# Mutations in an antibody Fv directed at ferrous iron transport protein A

The target is ferrous iron transport protein A from Clostridiaceae. Its binding site consists mostly of loops, including both ends of the chain shown, with neighbouring helix and strand residues.

Target sequence: MMPLSFVNSGEVVEIIKIVGNENFVKRLMEMGFNTGSQVKMVKNSDGNLIVGLGEGRIVLGRAMAGKVMVSN

Starting Fv: VH: EVQLLESGGGLVQPGGSLRLSCAASGFTLSSYVMAWVRQAPGKGLEWVSLLMSGSDTSYYADSVKGRFTISRDNSKNTLFLQMNRLRVEDTAVYFCVRNRSKTSFNLALWGRGTLVTVSS VL: DIQMTQSPSTLSASVGDRVTMTCRASQTLLKRLAWYQQKPGKAPKLLIYQASTLESGIPSRFSGSGSGTEFTLTISSLQPDDVATYYCQQQGMLGTFGLGTKVEIK

Structure prediction before any mutation:
Amino acid sequence: MMPLSFVNSGEVVEIIKIVGNENFVKRLMEMGFNTGSQVKMVKNSDGNLIVGLGEGRIVLGRAMAGKVMVSN
Amino acid sequence: EVQLLESGGGLVQPGGSLRLSCAASGFTLSSYVMAWVRQAPGKGLEWVSLLMSGSDTSYYADSVKGRFTISRDNSKNTLFLQMNRLRVEDTAVYFCVRNRSKTSFNLALWGRGTLVTVSS
Amino acid sequence: DIQMTQSPSTLSASVGDRVTMTCRASQTLLKRLAWYQQKPGKAPKLLIYQASTLESGIPSRFSGSGSGTEFTLTISSLQPDDVATYYCQQQGMLGTFGLGTKVEIK
Repeated sequence: MMPLSFVNSGEVVEIIKIVGNENFVKRLMEMGFNTGSQVKMVKNSDGNLIVGLGEGRIVLGRAMAGKVMVSN
Repeated sequence: EVQLLESGGGLVQPGGSLRLSCAASGFTLSSYVMAWVRQAPGKGLEWVSLLMSGSDTSYYADSVKGRFTISRDNSKNTLFLQMNRLRVEDTAVYFCVRNRSKTSFNLALWGRGTLVTVSS
Repeated sequence: DIQMTQSPSTLSASVGDRVTMTCRASQTLLKRLAWYQQKPGKAPKLLIYQASTLESGIPSRFSGSGSGTEFTLTISSLQPDDVATYYCQQQGMLGTFGLGTKVEIK
């Protein structure tokens, strides 16, 4: 298990859980970050992250991505 | 100069408590993932606990969960490990460790370690 | 937990020899595998991360390869300064370490 914020560009990982209060978890799940969903890391550099969920892309702040736990 | 310096190790009886400190210099401790990794005499390495940078979320090895608490004091740029209900098998050198960078989880910066001995 | 098996446990070789040691994971790590060097009484030093990326300041005689469950650390020409124990580690929050390979000079 590892934070999404440390996943390399081009890798595909599976969401295991979201860490945070109930409102934060609910917000991320509404964006598509559900347990078992596959996420592609599109861009991980020194700024915000860009991830692929389904057919869409989502811009995440590093702090938010650090609370999304993914498979190795 | 970027450094980590552990202190607070020593001899303690089973069931006792110790608090380890790790003073960081040359970087802001709260901007990094910080960890404790231990090594029993003549044995390999075992991670103990880590503290995430952006969320203050902590994680523990099953062997120490409920007994050890990782924390930091940002005003002193210092990481702590509170160790309660110590057991003989907790005897080890404890290393304070920082991850490599914002994008790399690798354990790149290590302190010298501090020895904890749990013995009757 | 992911189990990490290193082999051999001890390796003896001559200066100048090509030295190879292996690390096997009980589950796939993709390329999330790091190698560390540790000399007696010292902290571990990161050598290689992401299976094959050499850390800054590490001599080019060190190289890493592999992915999934099988990984290899190679020293192309063993030097006296390379006498140490080498650990592999799963990169991640539950970062399991192998038991180590001790490298000695004959």

Binder residues carry H: (heavy chain) or L: (light chain), and target residues have no prefix. Numbering is sequential along each chain. All structures and binding effects are computed, not measured.

Initially, H:V33 and H:F105 pack against F6, H:M52 against P3, and H:T103 against N44 and S45. The light chain engages M1, M2, P3, N8, E11 and N72.

## Design 1: L:R32→Y + L:M93→V

If these mutations are made, the Fv is predicted to bind better. In CDR-L1, tyrosine gives up arginine's salt bridge with E11 and hydrogen bond to the N72 backbone. It still rests against M2 and N72, and now contacts N8 and bonds to its backbone. In CDR-L3, valine keeps the backbone bond to M1 but loses packing against M1 and P3.

L:K31 takes over the E11 salt bridge, while L:L30 and L:Q90 gain hydrogen bonds to N72, which may outweigh the losses. Both mutations carry forward in the running best.

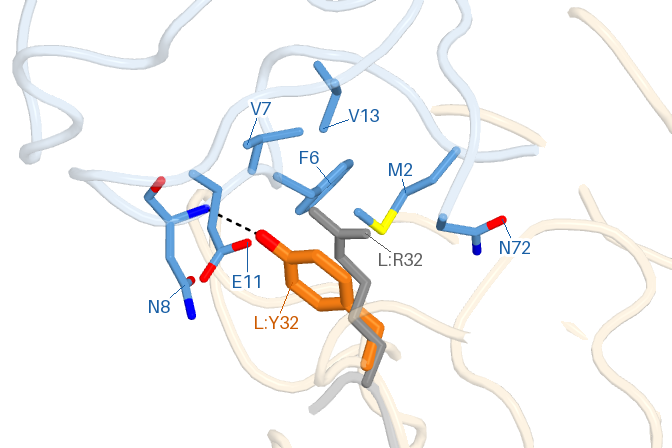
L:R32→Y beside M2, N8, E11 and N72, with the old side chain gray, the new one orange and target residues blue. In every panel, a dashed line is a polar contact in that particular model; the description keeps to bonds found in a majority of the models.

## Design 2: H:S101→T + H:T103→A + L:Y32→I + L:V93→Y

With these mutations, the modelled association deteriorates sharply. No reliable pose emerges, so only the former contacts offer clues. Isoleucine cannot reproduce a side-chain hydrogen bond from L:Y32 to N8, alanine shortens the residue lying against N44, and tyrosine may crowd the L:V93 backbone bond to M1. H:S101 only grazes F6.

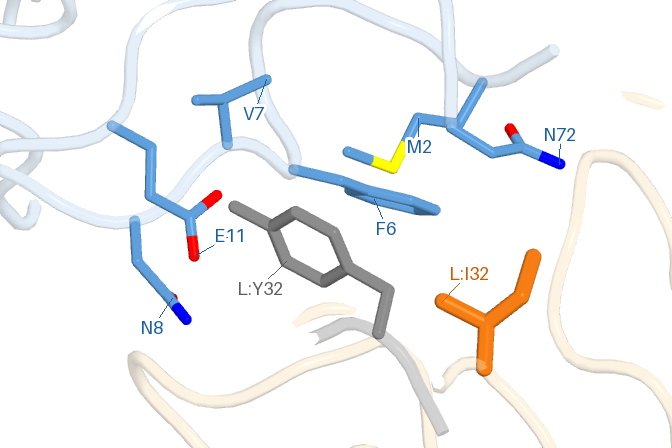
L:Y32→I with M2, N8, E11 and N72.

## Design 3: L:K31→E + L:Q50→Y

Following these mutations, the Fv is expected to bind far less tightly, and its placement is uncertain. Glutamate replaces the lysine paired with E11, plausibly turning attraction into repulsion. The larger tyrosine may also disrupt the hydrogen bond from L:Q50 to N8.

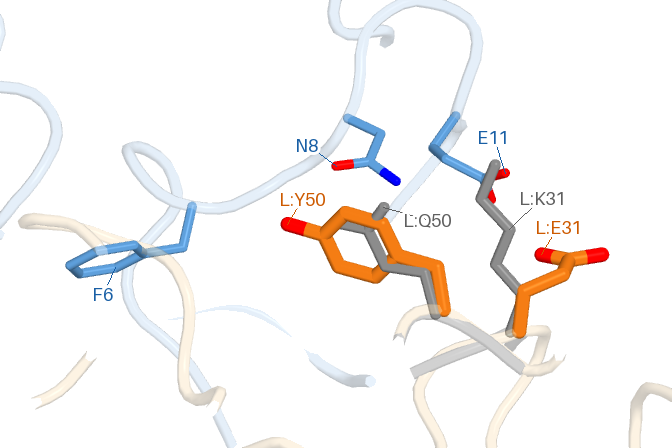
L:K31→E + L:Q50→Y overlaid on the earlier pose, with F6, N8 and E11.

## Design 4: H:N99→S + H:K102→S

If this CDR-H3 pair goes ahead, the running best remains much the better predicted binder. H:S99 loses asparagine's faint contact with F6. H:S102 loses the backbone hydrogen bond to R62 and merely brushes F6. H:T103 leaves N44 for F6, which H:M52 also now contacts. The loop apparently shifts, and extra packing around F6 does not seem to compensate.

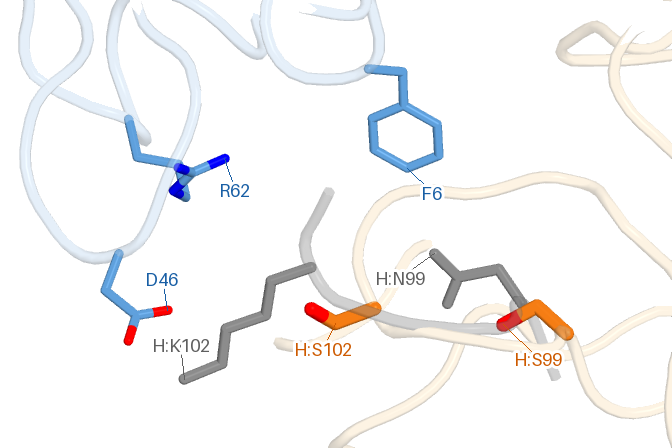
H:N99→S + H:K102→S with F6, D46 and R62.

## Design 5: H:V33→A + H:K102→R + H:F105→L + L:L29→I

If these mutations are introduced, the computed verdict is severe impairment. In the running best, H:V33 touches F6, H:F105 covers M2, P3 and F6, H:K102 bonds to R62 through its backbone, and L:L29 skims N72. Shrinking both hydrophobic partners of F6 might leave its ring poorly enclosed, but there is no dependable pose to confirm this.

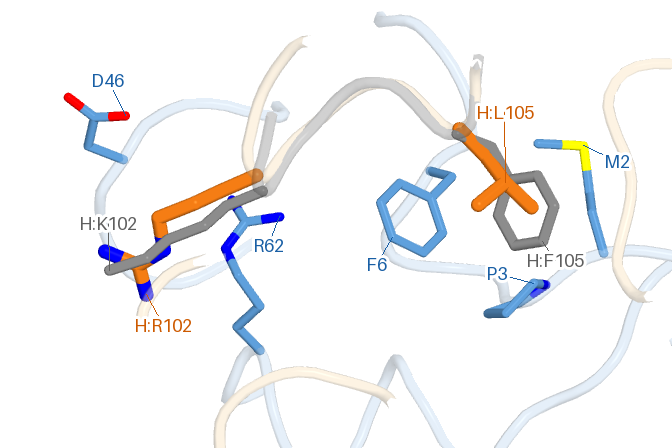
H:K102→R + H:F105→L with M2, P3, F6 and R62.

## Design 6: H:S104→G + L:L30→M

The predicted outcome for this pair is a large loss of affinity. The variant cannot be placed with confidence. H:S104 scarcely meets F6, so glycine may act by loosening CDR-H3. Flexible methionine may support the packing and backbone bond to N72 less well than L:L30.

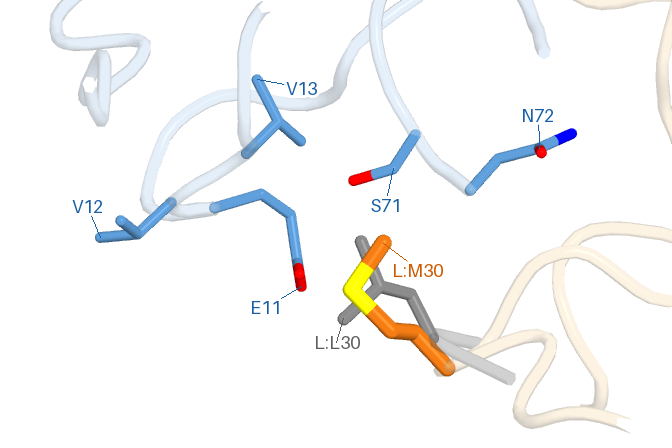
L:L30→M overlaid on the earlier pose, with E11, V13, S71 and N72.

## Design 7: H:T57→D + H:K102→R + H:F105→L + L:Q91→L

If these mutations are made, the Fv is predicted to bind better than design 1. Where H:T57 in CDR-H2 only grazes V19, aspartate forms a salt bridge with the helix residue K67. H:R102 keeps the backbone bond to R62 and adds packing against it, despite their like charges. H:L105 retains F6 but releases M2 and P3. L:L91 preserves the backbone bond to N72, and L:V93 now lies against M1 and P3.

The salt bridge is a plausible contributor, though no mutation is tested alone. H:K102→R + H:F105→L is evidently acceptable here, which casts suspicion on the other mutations in design 5. Design 7 becomes the running best.

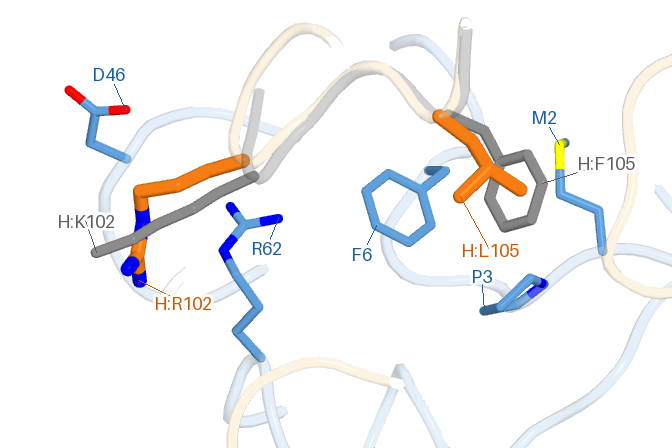
H:K102→R + H:F105→L with M2, P3, F6 and R62.

## Design 8: H:Y59→R + L:L91→Y

With this pair, the modelled association deteriorates greatly, leaving no trustworthy pose. Arginine puts a charge where the H:Y59 ring meets hydrophobic M69. L:L91 bonds to N72 through its backbone, which a bulky tyrosine might displace.

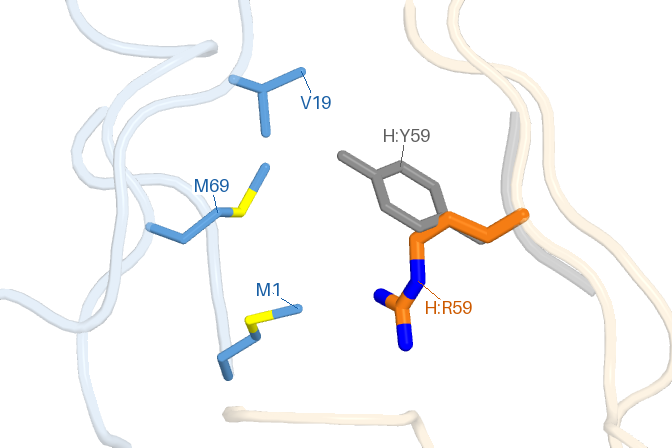
H:Y59→R overlaid on the earlier pose, with M1, V19 and M69.

## Design 9: H:T103→S + L:L30→S

Following these mutations, the Fv is expected to bind much less tightly. Without threonine's methyl group, H:S103 trades packing against N44 and S45 for glancing contacts. L:S30 keeps the backbone bond to N72 but loses leucine's packing, and the hydrogen bond from L:Q90 to N72 disappears. Even these polar patches appear to benefit from side-chain bulk.

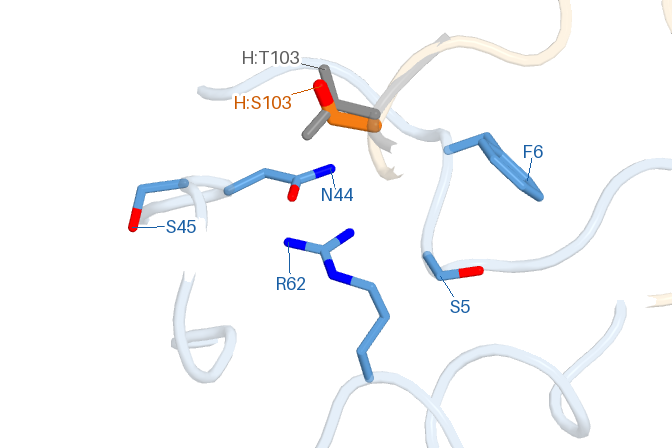
H:T103→S with F6, N44, S45 and R62.

## Design 10: H:R102→I + L:Y32→N + L:Q90→F + L:V93→Q

If these mutations go ahead, the running best stays far ahead in predicted binding. The new pose is unresolved. Phenylalanine cannot supply the L:Q90 hydrogen bond to N72, and asparagine offers M2 and N8 less surface than L:Y32. Glutamine brings polarity to nonpolar M1 and P3, while isoleucine may fit R62 poorly.

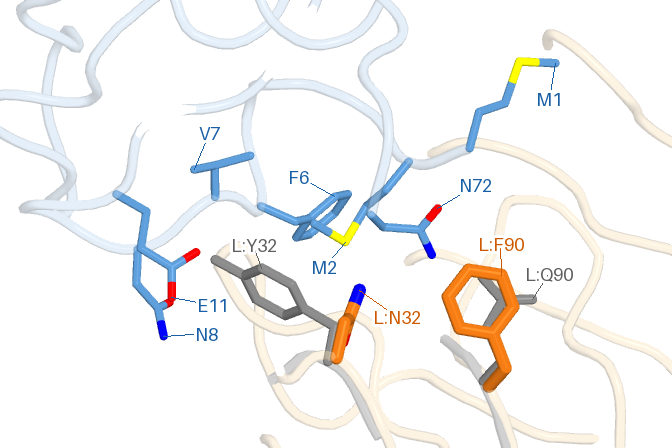
L:Y32→N + L:Q90→F overlaid on the earlier pose, with M2, N8 and N72.

## Design 11: H:T103→M + H:S104→W

If this pair is introduced, the computed verdict is strong impairment, without a credible pose. H:T103 fits against N44 and S45, and H:S104 sits at the edge of F6. Enlarging both probably overfills the space available to CDR-H3.

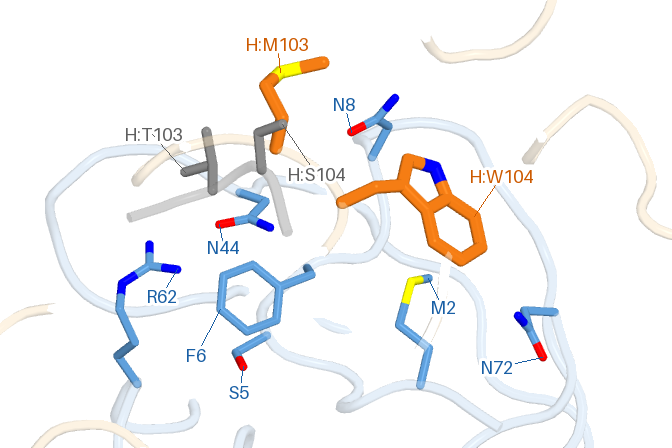
H:T103→M + H:S104→W overlaid on the earlier pose, with S5, F6, N44 and R62.

## Design 12: H:V33→A + L:G92→S

The predicted outcome for these mutations is a steep loss of affinity. No pose is well supported. As in design 5, alanine trims a partner of F6, although again alongside another change. L:G92 lies close to M1, M2 and N72, where even a serine side chain could crowd the target or alter the loop.

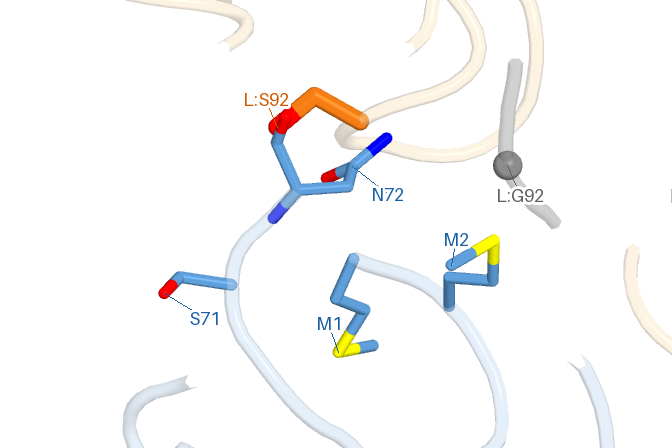
L:G92→S overlaid on the earlier pose, with M1, M2, S71 and N72.

## Design 13: H:S30→N + H:G54→E

If these mutations are made, the Fv is predicted to bind better than design 7. Neither position, in CDR-H1 and CDR-H2 respectively, touches the target consistently before or after, so the contacts do not explain the gain. Both mutations join the running best.

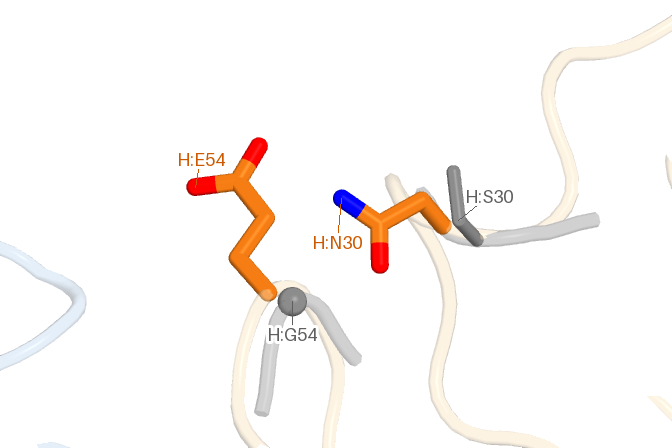
H:S30→N + H:G54→E, with no target residue near enough to draw.

## Design 14: H:R102→Y + L:L91→E

With this pair, the modelled association weakens greatly. Tyrosine keeps the R62 contacts without the like charge, lies against S45 and D46, and bonds to the D46 backbone. L:E91 keeps its backbone bond to N72, and L:V93 gains contact with M69.

However, H:T103 loses S45, L:L30 loses its backbone bond to N72, and L:Y32 loses a hydrogen bond to E11 present in the running best. These losses, or the cost of accommodating glutamate's charge, may outweigh the gains.

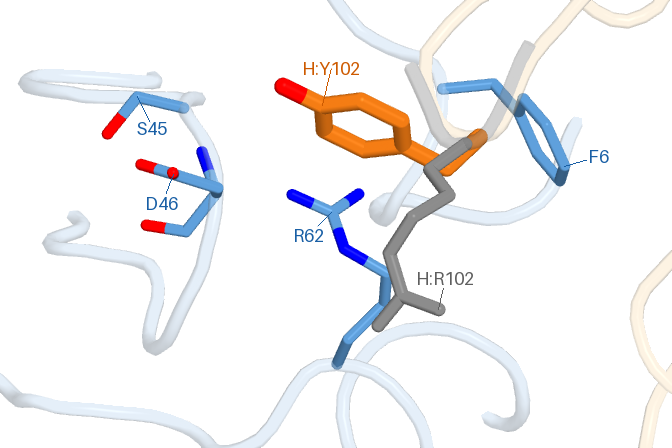
H:R102→Y with F6, S45, D46 and R62.

## Design 15: H:N99→I + H:L105→W + L:L29→H + L:Y32→V

Following these mutations, the Fv is expected to bind far less tightly, and its position is undetermined. Valine cannot make the L:Y32 hydrogen bonds to N8 and E11, and tryptophan may be too large beside F6. H:N99 and L:L29 only brush F6 and N72 respectively, so their replacements might act through loop shape.

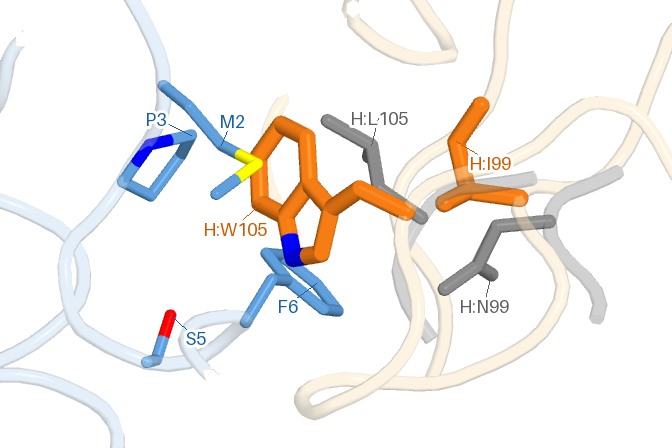
H:N99→I + H:L105→W overlaid on the earlier pose, with M2, P3, S5 and F6.

## H:S30→N + H:G54→E + H:T57→D + H:K102→R + H:F105→L + L:R32→Y + L:Q91→L + L:M93→V

Design 13, which inherits the mutations of designs 1 and 7, is the best overall. It is predicted to bind far better than the starting Fv, with moderate confidence in the interface.

Final Fv: VH: EVQLLESGGGLVQPGGSLRLSCAASGFTLNSYVMAWVRQAPGKGLEWVSLLMSESDDSYYADSVKGRFTISRDNSKNTLFLQMNRLRVEDTAVYFCVRNRSRTSLNLALWGRGTLVTVSS VL: DIQMTQSPSTLSASVGDRVTMTCRASQTLLKYLAWYQQKPGKAPKLLIYQASTLESGIPSRFSGSGSGTEFTLTISSLQPDDVATYYCQQLGVLGTFGLGTKVEIK

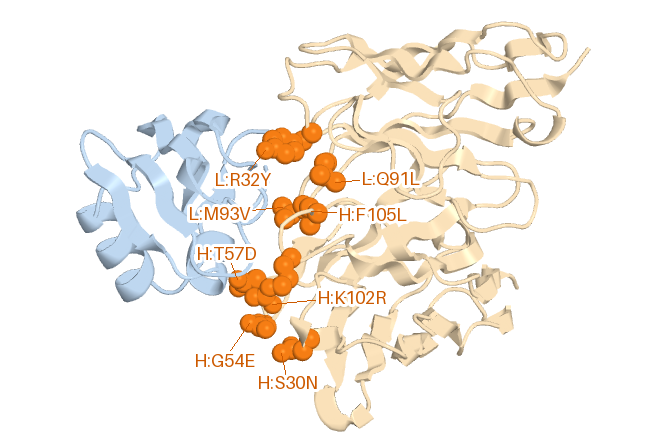
The final complex, with the target pale blue, the binder pale orange and side chains differing from the start as orange spheres.

The predictions favor hydrophobic cover for the target's N-terminal segment: H:V33 and H:L105 on F6, H:M52 on P3, H:Y59 on M1, and L:V93 on M1 and P3. They also favor a hydrogen-bonding aromatic at L:32 for N8 and E11, an acid at H:57 opposite K67, a long basic residue at H:102 with its backbone bonded to R62, and threonine at H:103 against N44 and S45. Backbone bonds from the aliphatic residues L:L30, L:L91 and L:V93 hold the target's two ends.

Because mutations always come in groups, preferences at single positions remain inferences. The predictions disfavor combinations that shrink H:V33, resize H:T103, replace L:L30 or L:Y32, put acids at L:31 or L:91, or place tryptophan beside F6.